# Mutating a nanobody against ClpS

The target was the ATP-dependent Clp protease adapter protein ClpS from Verrucomicrobiota.

Target sequence: MTSSSTQSQEKQKVRTATPWSVIVYDDPVNLMAYVTMVLIKIFGYNKSKAETLMLEIHNAGKSIVWAGEKEKAELYVQQLHSYQLQASLEKAD

Starting nanobody, numbered sequentially along the chain: QLQLVESGGGLVQAGGSMRLSCAASRNISSYLNGWHRQAPGKQRELVAKIYDDRTYYADSVKGRFTISRDNTKNTVYLQMNSLKVEDTAVYYCAAVDEDFEQVYWGQGTQVTVSS

Co-folded model of the target and the binder:
């Protein structure tokens, strides 16, 4: 009677999940400092990474700000929408 | 604490018009203000937002809806024209404070568009 293998498989399964991309789009209302703050609050990024993503959104019109499991990506899109950012979900394969 | 109260919802026939109001308990001229909606069984979606003199609209409402505000009345409006059955939802007002640290939500107002 051994039950320890299930947790090891779950960790490994998470590492190999098919990624879904969370995309944030620029729009004429966004402020650069606001977008940076939202990325820090939602994703826990440091300022440097959040600013890099914000600049990509501003300069290229959009950026992939996170990728991973579909259900978590969906939650992130909902959070971004609650901060009134334009965001979407896209399968990354 | 900031309080937001929506009004102006109700029943309207398709093709008609309706204006929603969002009254704030204090000055929100420096806030990012927005309207969101949630239809039964669907996720809440951003409809329109305004900051300073800039506006944004979701593709589904562009050309039909207009967000505006009257800072002397602490009120944000959503003018909805050419309404469709698909616009049926609870509409929520949102405001993000000037430090971008907190989102305030109203309680919502029902808009029902009948054919």
């Amino acid at each position: 009677m051994t039950s320890s293998s299930t947790q090891s498989q779950e960790k490994q399964k998470v590492r190999t999940a098919t990624p879904w991309s969370v995309i944030v789009y620029d729009d004429p209302v966004n402020l650069m400092a606001y977008v940076t703050m939202v990325l820090i609050k939602i994703f826990g990024y440091n300022k440097s990474k959040a600013e890099t993503l914000m600049l990509e959104i501003h300069n290229a019109g959009k950026s992939i700000v996170w990728a991973g499991e579909k259900e978590k990506a969906e939650l992130y899109v909902q959070q971004l929408h609650s901060y009134q950012l334009q965001a979407s979900l896209e399968k990354a394969d | 604490q900031l309080q937001l109260v929506e009004s102006g919802g109700g029943l309207v026939q398709a093709g008609g018009s309706m204006r929603l109001s969002c009254a704030a308990s204090r000055n929100i001229s420096s806030y990012l203000n927005g309207w969101h909606r949630q239809a039964p069984g669907k996720q809440r979606e951003l409809v329109a937002k305004i900051y300073d003199d800039r506006t944004y609209y979701a593709d589904s409402v562009k050309g039909r809806f207009t967000i505006s505000r009257d800072n002397t009345k602490n009120t944000v409006y959503l003018q909805m024209n050419s309404l469709k059955v698909e616009d049926t939802a609870v509409y929520y007002c949102a405001a993000v404070d000037e430090d971008f640290e907190q989102v305030y939500w109203g309680q919502g107002t029902q808009v029902t568009v009948s054919s």

All structures and effects described here were computed, and none was measured experimentally.

## Design 1: K49I and F100G

Together, K49I in CDR2 and F100G in CDR3 were predicted to diminish binding relative to the starting nanobody, which was the initial reference. Lys49 had formed a salt bridge with target Asp27 and hydrogen bonds to target Asn30 and the Gln84 backbone, while Phe100 had rested against target Leu31 and Tyr34. The variant could not be placed reliably, but isoleucine cannot supply those polar bonds and glycine has no side chain to bury, so either loss could have mattered.

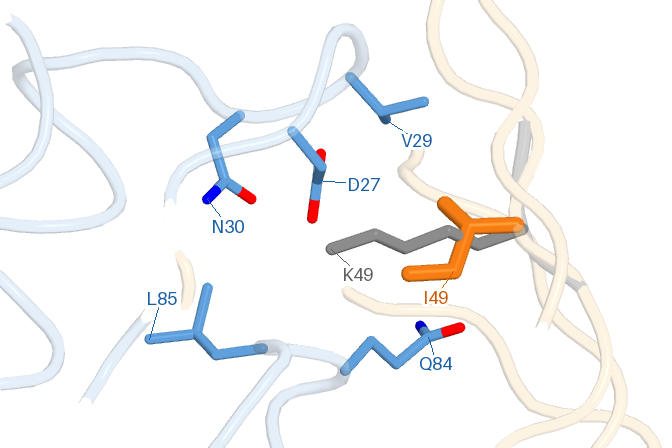
K49I overlaid on the reference pose, with the old side chain gray, the new one orange and target residues, including Asp27, Asn30 and Gln84, blue. Only one of the repeated predictions is pictured each time, with dashes for its possible hydrogen bonds; some don't hold up in repeat predictions, and the text doesn't count them.

## Design 2: T55I and F100R

Pairing T55I with F100R diminished predicted binding. Thr55 in CDR2 had only grazed target Pro28 and Val29, whereas Phe100 had lain on a hydrophobic patch. A charged arginine may have suited that patch poorly, although there was no dependable model of the complex to check this against.

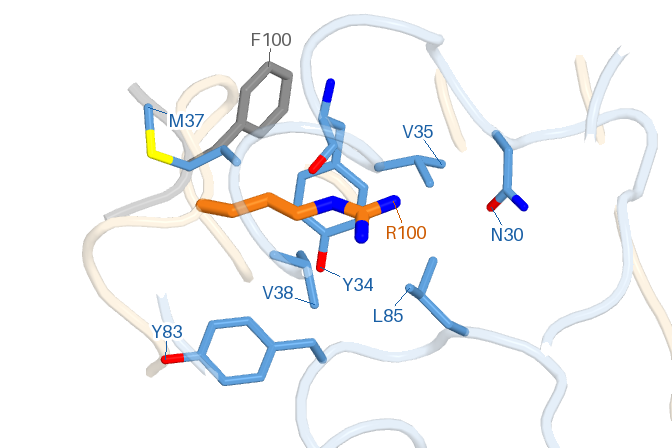
F100R superimposed on the reference pose near target Tyr34, Met37, Val38 and Tyr83.

## Design 3: N33Q and Y56T

N33Q in CDR1 and Y56T in CDR2 were expected to diminish binding. Asn33 had made only marginal contact with target Gln84, but Tyr56 had leaned on target Asp27 and Gln86 and hydrogen-bonded to the latter. The new contacts were uncertain, and the cost could not be assigned to either mutation.

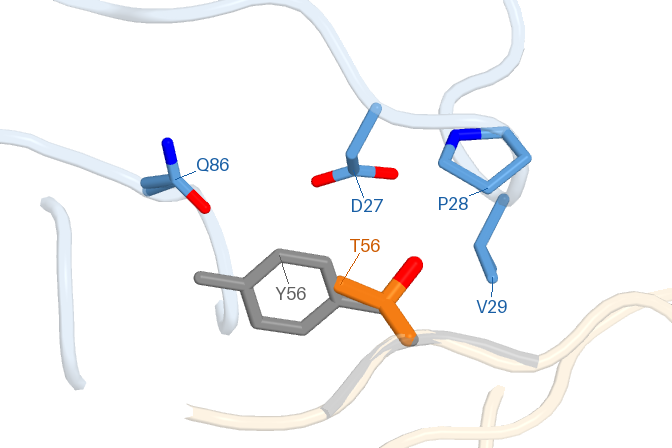
Y56T laid over the reference pose beside target Asp27, Pro28, Val29 and Gln86.

## Design 4: L32Y and Y56A

The combination of L32Y and Y56A was predicted to boost binding greatly, and it became the reference. Leu32 in CDR1 had touched target Tyr34 and Gln84, with a backbone hydrogen bond to Gln84. Tyr32 instead lay against target Asn30 and Tyr34 and hydrogen-bonded to the backbone of target Leu31. Ala56 gave up the old tyrosine's contacts and only brushed target Val29 and Gln86.

Elsewhere, binder His36 gained a hydrogen bond to target Gln84 and binder Val96 met target Tyr83, while binder Gly34 and Arg54 lost their hydrogen bonds to target Gln84 and Pro28, respectively. Adding bulk at one site and removing it at another may have let the nanobody settle differently.

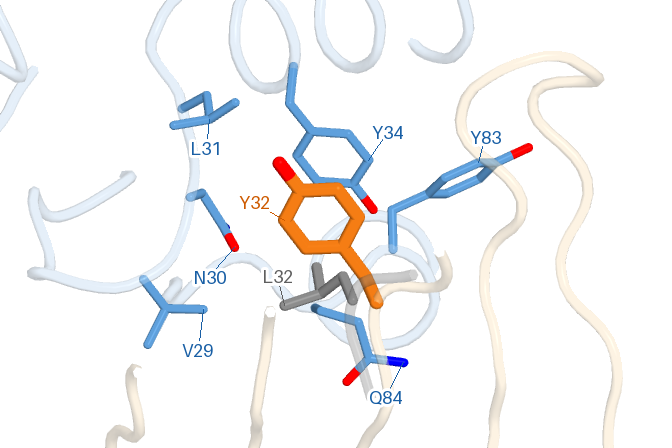
L32Y among target Val29, Asn30, Leu31, Tyr34 and Gln84.

## Design 5: Y32P and D52R

With Y32P and D52R, modelled binding diminished. Pro32 reached target Tyr34 and Gln84 but lacked the tyrosine's contact with target Asn30 and its hydrogen bond to Leu31. Arg52 in CDR2 offered little in return, skimming target Leu31 where Asp52 had had no stable partner. Binder Arg54 regained its bond to target Pro28, but binder Lys49 lost its bond to target Asn30 and binder Val96 left target Tyr34. Loss of the aromatic ring was a plausible cause.

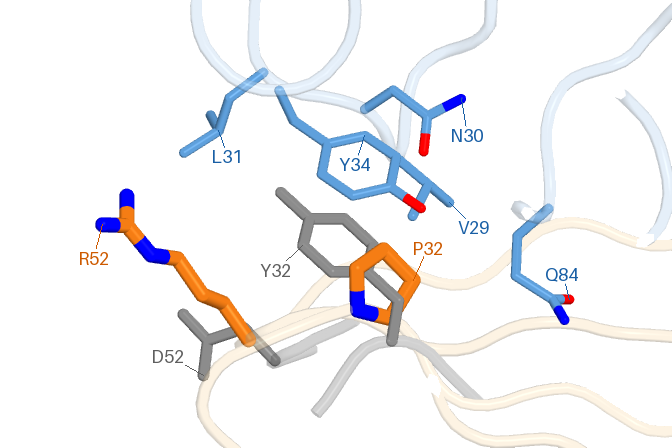
Y32P and D52R with target Asn30, Leu31, Tyr34 and Gln84.

## Design 6: N33V, F100I, Q102N and V103I

Introducing N33V, F100I, Q102N and V103I boosted predicted binding, and all four were carried into the new reference. Phe100 had held no persistent contact in design 4. Ile100, by contrast, nestled among target Tyr34, Met37, Val38, Lys41 and Tyr83, a largely hydrophobic helical surface that seemed to suit a compact, branched side chain.

Ile103 kept the valine's contacts with target Ser82 and Tyr83, Val33 remained at the fringe of target Gln84, and position 102 stayed unengaged. In CDR2, Arg54 gained hydrogen bonds to the backbone of target Pro28 and Val29, and Ala56 settled against target Pro28. Ile100 showed the clearest structural change, though its contribution was not isolated.

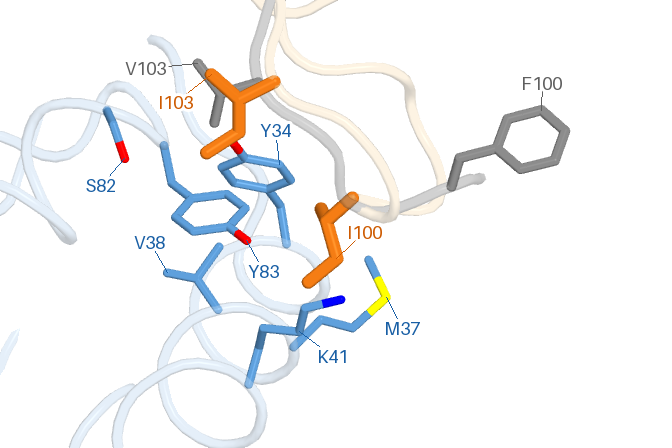
F100I and V103I near target Tyr34, Met37, Val38, Lys41, Ser82 and Tyr83, with the old binder laid onto the new pose.

## Design 7: V33L and K49A

V33L plus K49A was predicted to diminish binding sharply, and no trustworthy pose emerged. Val33 had been peripheral, but Lys49 had lain along target Asp27, Val29 and Gln84, pairing its charge with Asp27 and hydrogen-bonding to the Gln84 backbone. Alanine can do neither, making it the likelier culprit, consistent with design 1.

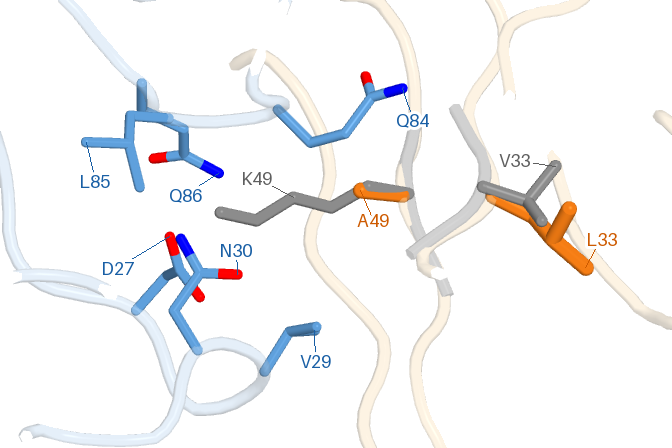
K49A and V33L mapped onto the reference pose around target Asp27, Val29 and Gln84.

## Design 8: Y51D and T55Y

The CDR2 mutations Y51D and T55Y greatly diminished computed binding. Tyr51 had covered target Leu31, and Thr55 had sat at the edge of target Pro28 and Val29. Aspartate is a poor partner for leucine, and a tyrosine at 55 might have crowded the loop, but the binding geometry was too uncertain to distinguish these explanations.

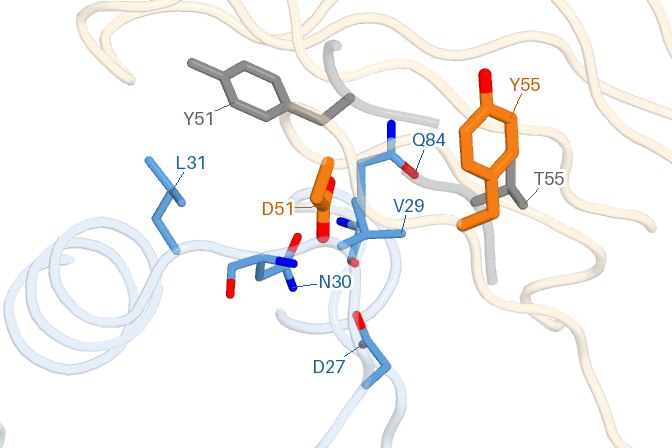
Y51D and T55Y overlaid on the reference pose near target Asp27, Val29 and Leu31.

## Design 9: Y32L and I100F

Restoring two starting residues through Y32L and I100F was predicted to diminish binding. Leu32 retained target Tyr34 and made a backbone hydrogen bond to target Gln84, but lost the tyrosine's reach to Val29 and Asn30. Phe100 touched target Leu31, Ala33, Tyr34 and Met37, abandoning Val38, Lys41 and Tyr83. The ring apparently did not fit where isoleucine had. Binder Arg54 also lost its hydrogen bonds to the target backbone, and binder Lys49 its close packing with target Asp27.

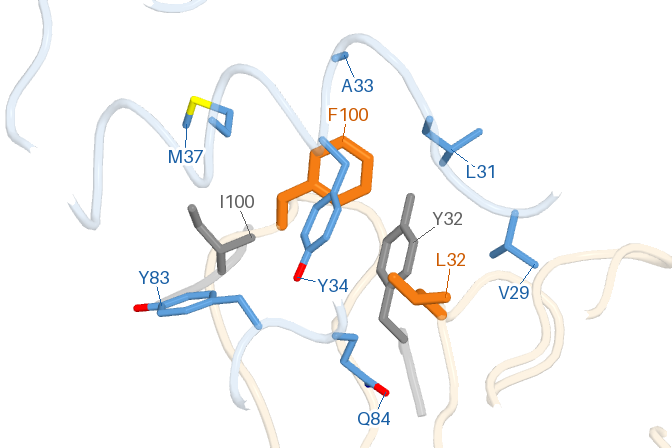
I100F and Y32L with target Val29, Leu31, Ala33, Tyr34, Met37 and Gln84.

## Design 10: Y32P and I100F

When Y32P accompanied I100F, expected binding diminished steeply. The mutations removed both the tyrosine spanning target Val29, Asn30 and Tyr34 and the isoleucine seated on the target's helices. No credible arrangement was found. The drop was larger than in design 9, which differed only in having leucine at 32, perhaps because proline constrains the backbone and lacks an amide hydrogen.

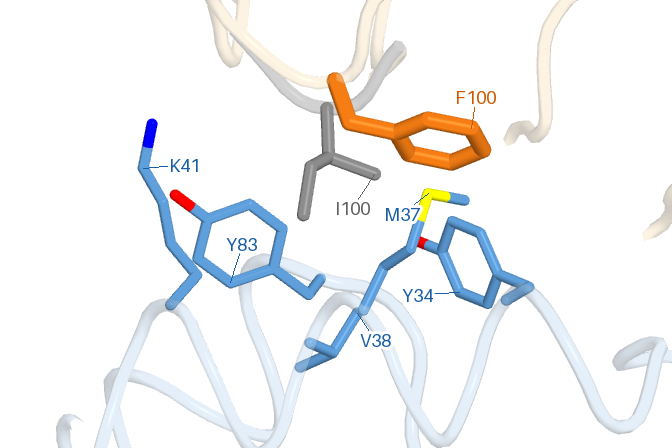
I100F placed on the reference pose beside target Tyr34, Met37, Val38, Lys41 and Tyr83.

## Design 11: R54S and A94L

R54S and A94L were predicted to diminish binding substantially, leaving the pose unresolved. Arg54 had stretched across target Pro28 and Val29 and hydrogen-bonded to their backbone, a reach serine lacks. Ala94, at the base of CDR3, had bonded through its own backbone to target Gln84, and a bulkier leucine could have disturbed that close approach.

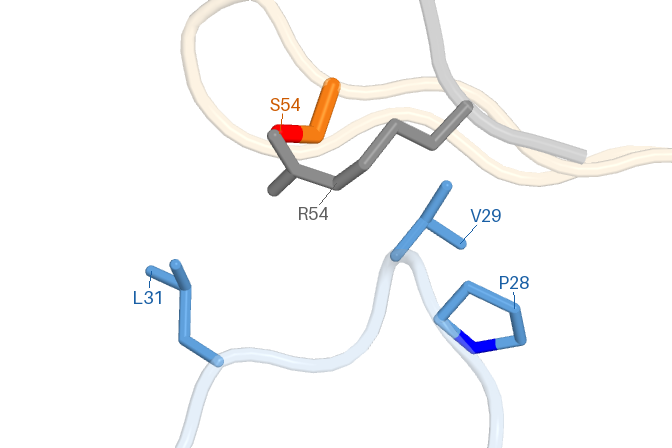
R54S next to target Pro28, Val29 and Leu31.

## Design 12: Y32F, A56F, A95S and V96D

The set Y32F, A56F, A95S and V96D strongly diminished modelled binding and gave no reliable complex. Val96 had sat against target Tyr83 and Gln84, where burying an aspartate would probably be costly. Phe32 dropped the tyrosine hydroxyl, and Phe56 put a ring where alanine had fitted against target Pro28. Ala95 had scarcely met target Gln84. The individual effects could not be separated.

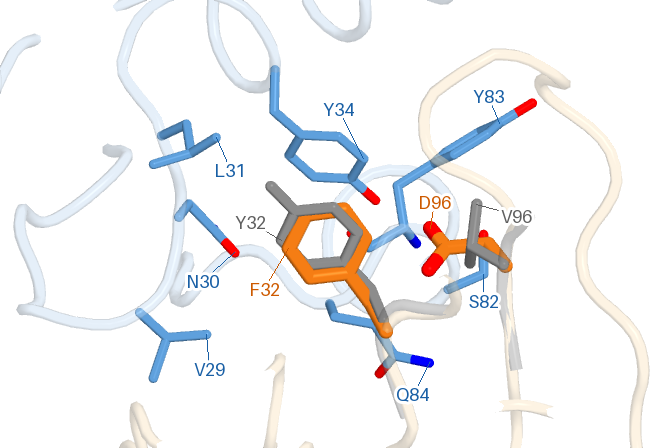
Y32F and V96D superimposed on the reference pose near target Asn30, Tyr34, Tyr83 and Gln84.

## Design 13: Y31W, Y32L, E98D and I100F

Combining Y31W, Y32L, E98D and I100F was expected to diminish binding. Neither residue at binder position 31 engaged the target steadily, and Asp98 lost the glutamate's faint contact with target Met37. Much as in design 9, Leu32 traded target Val29 and Asn30 for Gln84, while Phe100 traded target Val38, Lys41 and Tyr83 for Leu31. Binder Gly34 recovered its backbone bond to target Gln84, but binder Arg54 lost its bond to target Val29. The repeated pattern pointed to the two shared mutations.

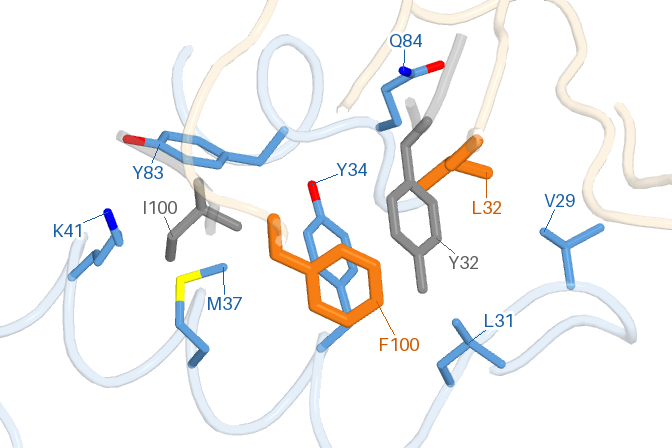
I100F and Y32L among target Val29, Leu31, Tyr34, Met37, Lys41 and Gln84.

## Design 14: T55V and A56K

After T55V and A56K, predicted binding was greatly diminished. Val55 stayed peripheral, like the threonine, while Lys56 lay against target Asp27 instead of Pro28. A lysine beside an aspartate looks attractive, yet no new salt bridge appeared. Packing was also lost between binder Lys49 and target Asp27, binder Tyr32 and target Val29, and binder Arg54 and target Pro28. The long side chain may have displaced its neighbours from this target loop.

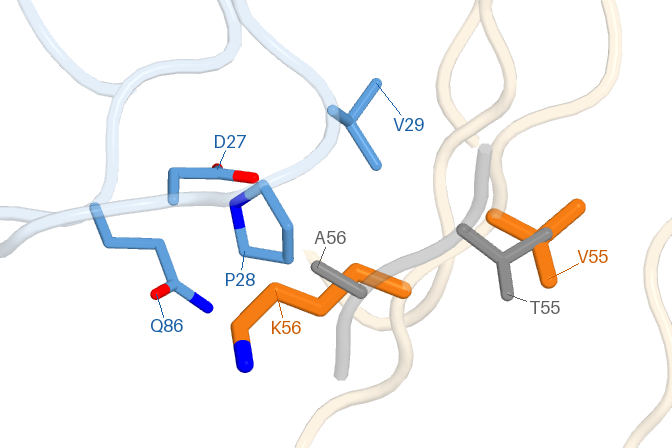
A56K and T55V beside target Asp27, Pro28, Val29 and Gln86.

## Design 15: Y32L, A56S, I100F and I103V

Y32L, A56S, I100F and I103V were computed to diminish binding severely, and the new contacts could not be established. The mutations at 32 and 100 had already been unfavourable as a pair. Ala56 had adjoined target Pro28, and Ile103 target Ser82 and Tyr83, but those contacts did not explain why such modest replacements deepened the loss.

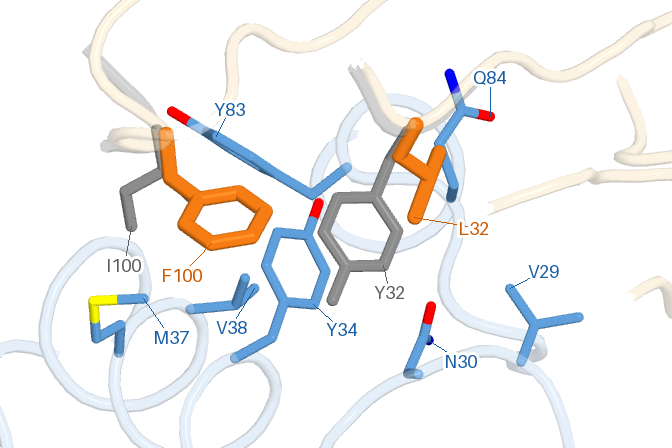
I100F and Y32L laid over the reference pose near target Val29, Asn30, Tyr34, Met37 and Tyr83.

## Design 16: R54S and I100L

Making R54S alongside I100L diminished predicted binding by a wide margin, with no convincing placement of the nanobody. As in design 11, serine removed the arginine's hold on target Pro28 and Val29. Leucine branches differently from isoleucine and may have fitted less well around target Val38 and Tyr83, but it was not tested alone.

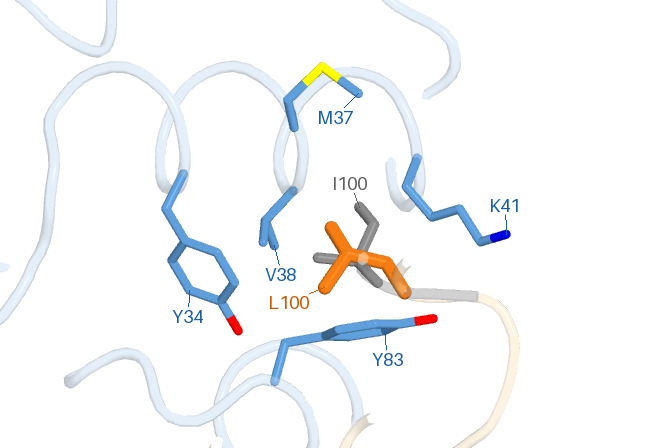
I100L with target Tyr34, Met37, Val38, Lys41 and Tyr83.

## Design 17: A56S and A95Y

A56S together with A95Y was predicted to boost binding, and this design replaced design 6 as the reference. Ser56 preserved the alanine's contact with target Pro28 and added a hydrogen bond to target Gln86, recovering a partner of the original tyrosine with much less bulk. Tyr95, like alanine, hardly touched target Gln84.

Binder Tyr32 and Ile100 also gained backbone hydrogen bonds to target Gln84 and Lys41, respectively. Serine offered the more direct explanation, but it had not rescued design 15, and Tyr95 may have helped indirectly by shaping CDR3.

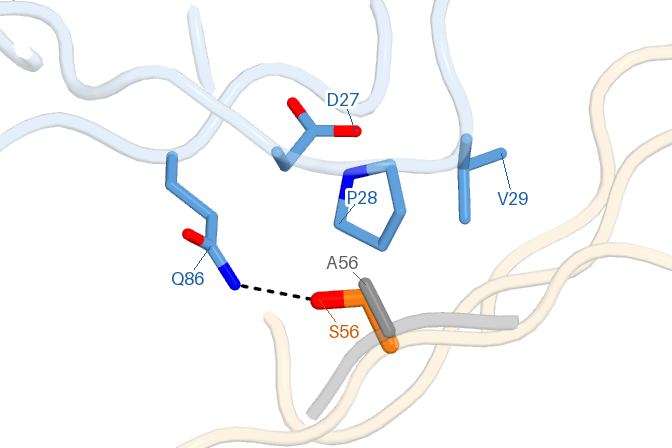
A56S near target Asp27, Pro28, Val29 and Gln86.

## Design 18: Y32A, Y57V, A94G and D99G

With Y32A, Y57V, A94G and D99G, binding was predicted to diminish markedly, and the complex was poorly defined. Ala32 lacked the ring that had covered target Val29, Asn30 and Tyr34. Glycines may also have loosened CDR3, including the backbone at 94 that had bonded to target Gln84. Binder Tyr57 and Asp99 had made only glancing contacts with target Gln86 and Met37, respectively.

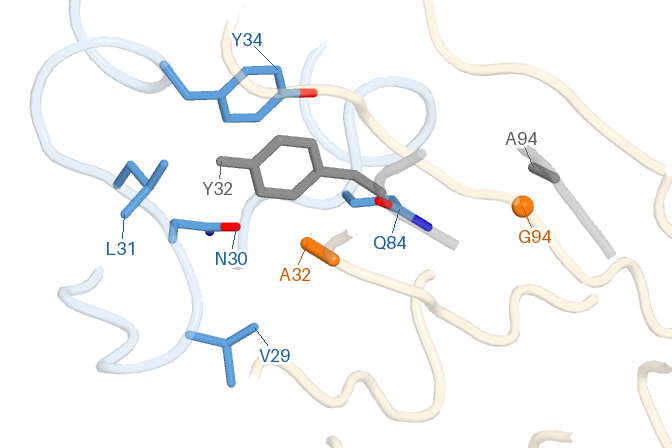
Y32A and A94G overlaid on the reference pose around target Val29, Asn30, Tyr34 and Gln84.

## What this target wants from a binder

Design 17 was the best overall, with a confidently modelled interface and far better predicted binding than the start. It carried L32Y, N33V, Y56S, A95Y, F100I, Q102N and V103I.

Final sequence: QLQLVESGGGLVQAGGSMRLSCAASRNISSYYVGWHRQAPGKQRELVAKIYDDRTSYADSVKGRFTISRDNTKNTVYLQMNSLKVEDTAVYYCAYVDEDIENIYWGQGTQVTVSS

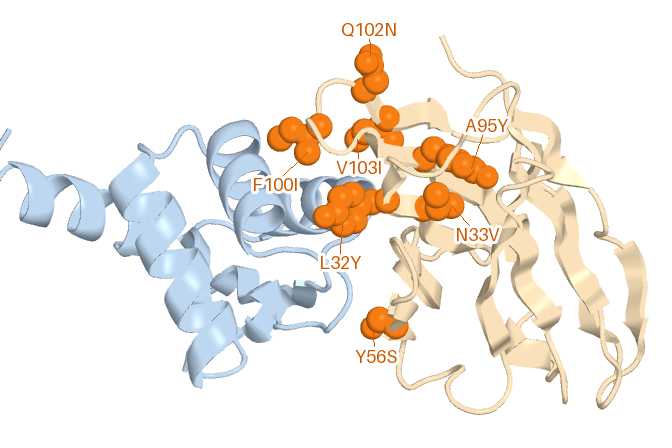
The final complex, with the target pale blue, the binder pale orange and side chains that differ from the start as orange spheres.

Because mutations came in groups, preferences at single positions remained inferences. The predictions favoured tyrosine at binder position 32, spanning target Val29, Asn30 and Tyr34, and isoleucine at 100, against target Tyr34, Met37, Val38, Lys41 and Tyr83. Binder Val96, Ile103 and Trp105 extended this hydrophobic cover over target Ser82 and Tyr83.

Along the target's loops, they favoured binder Lys49 paired with target Asp27, a long Arg54 over target Pro28 and Val29, an aromatic Tyr51 on target Leu31, and a small residue at 56, where serine could bond to target Gln86. Target Gln84 was a hydrogen-bonding hub for binder His36, Lys49 and the backbones of Tyr32 and Ala94.

The predictions went against designs that removed binder Lys49 or Arg54, replaced Tyr32 or Ile100, put aspartate at 51 or 96, swapped Ala94 for leucine or glycine, or brought bulk back to position 56.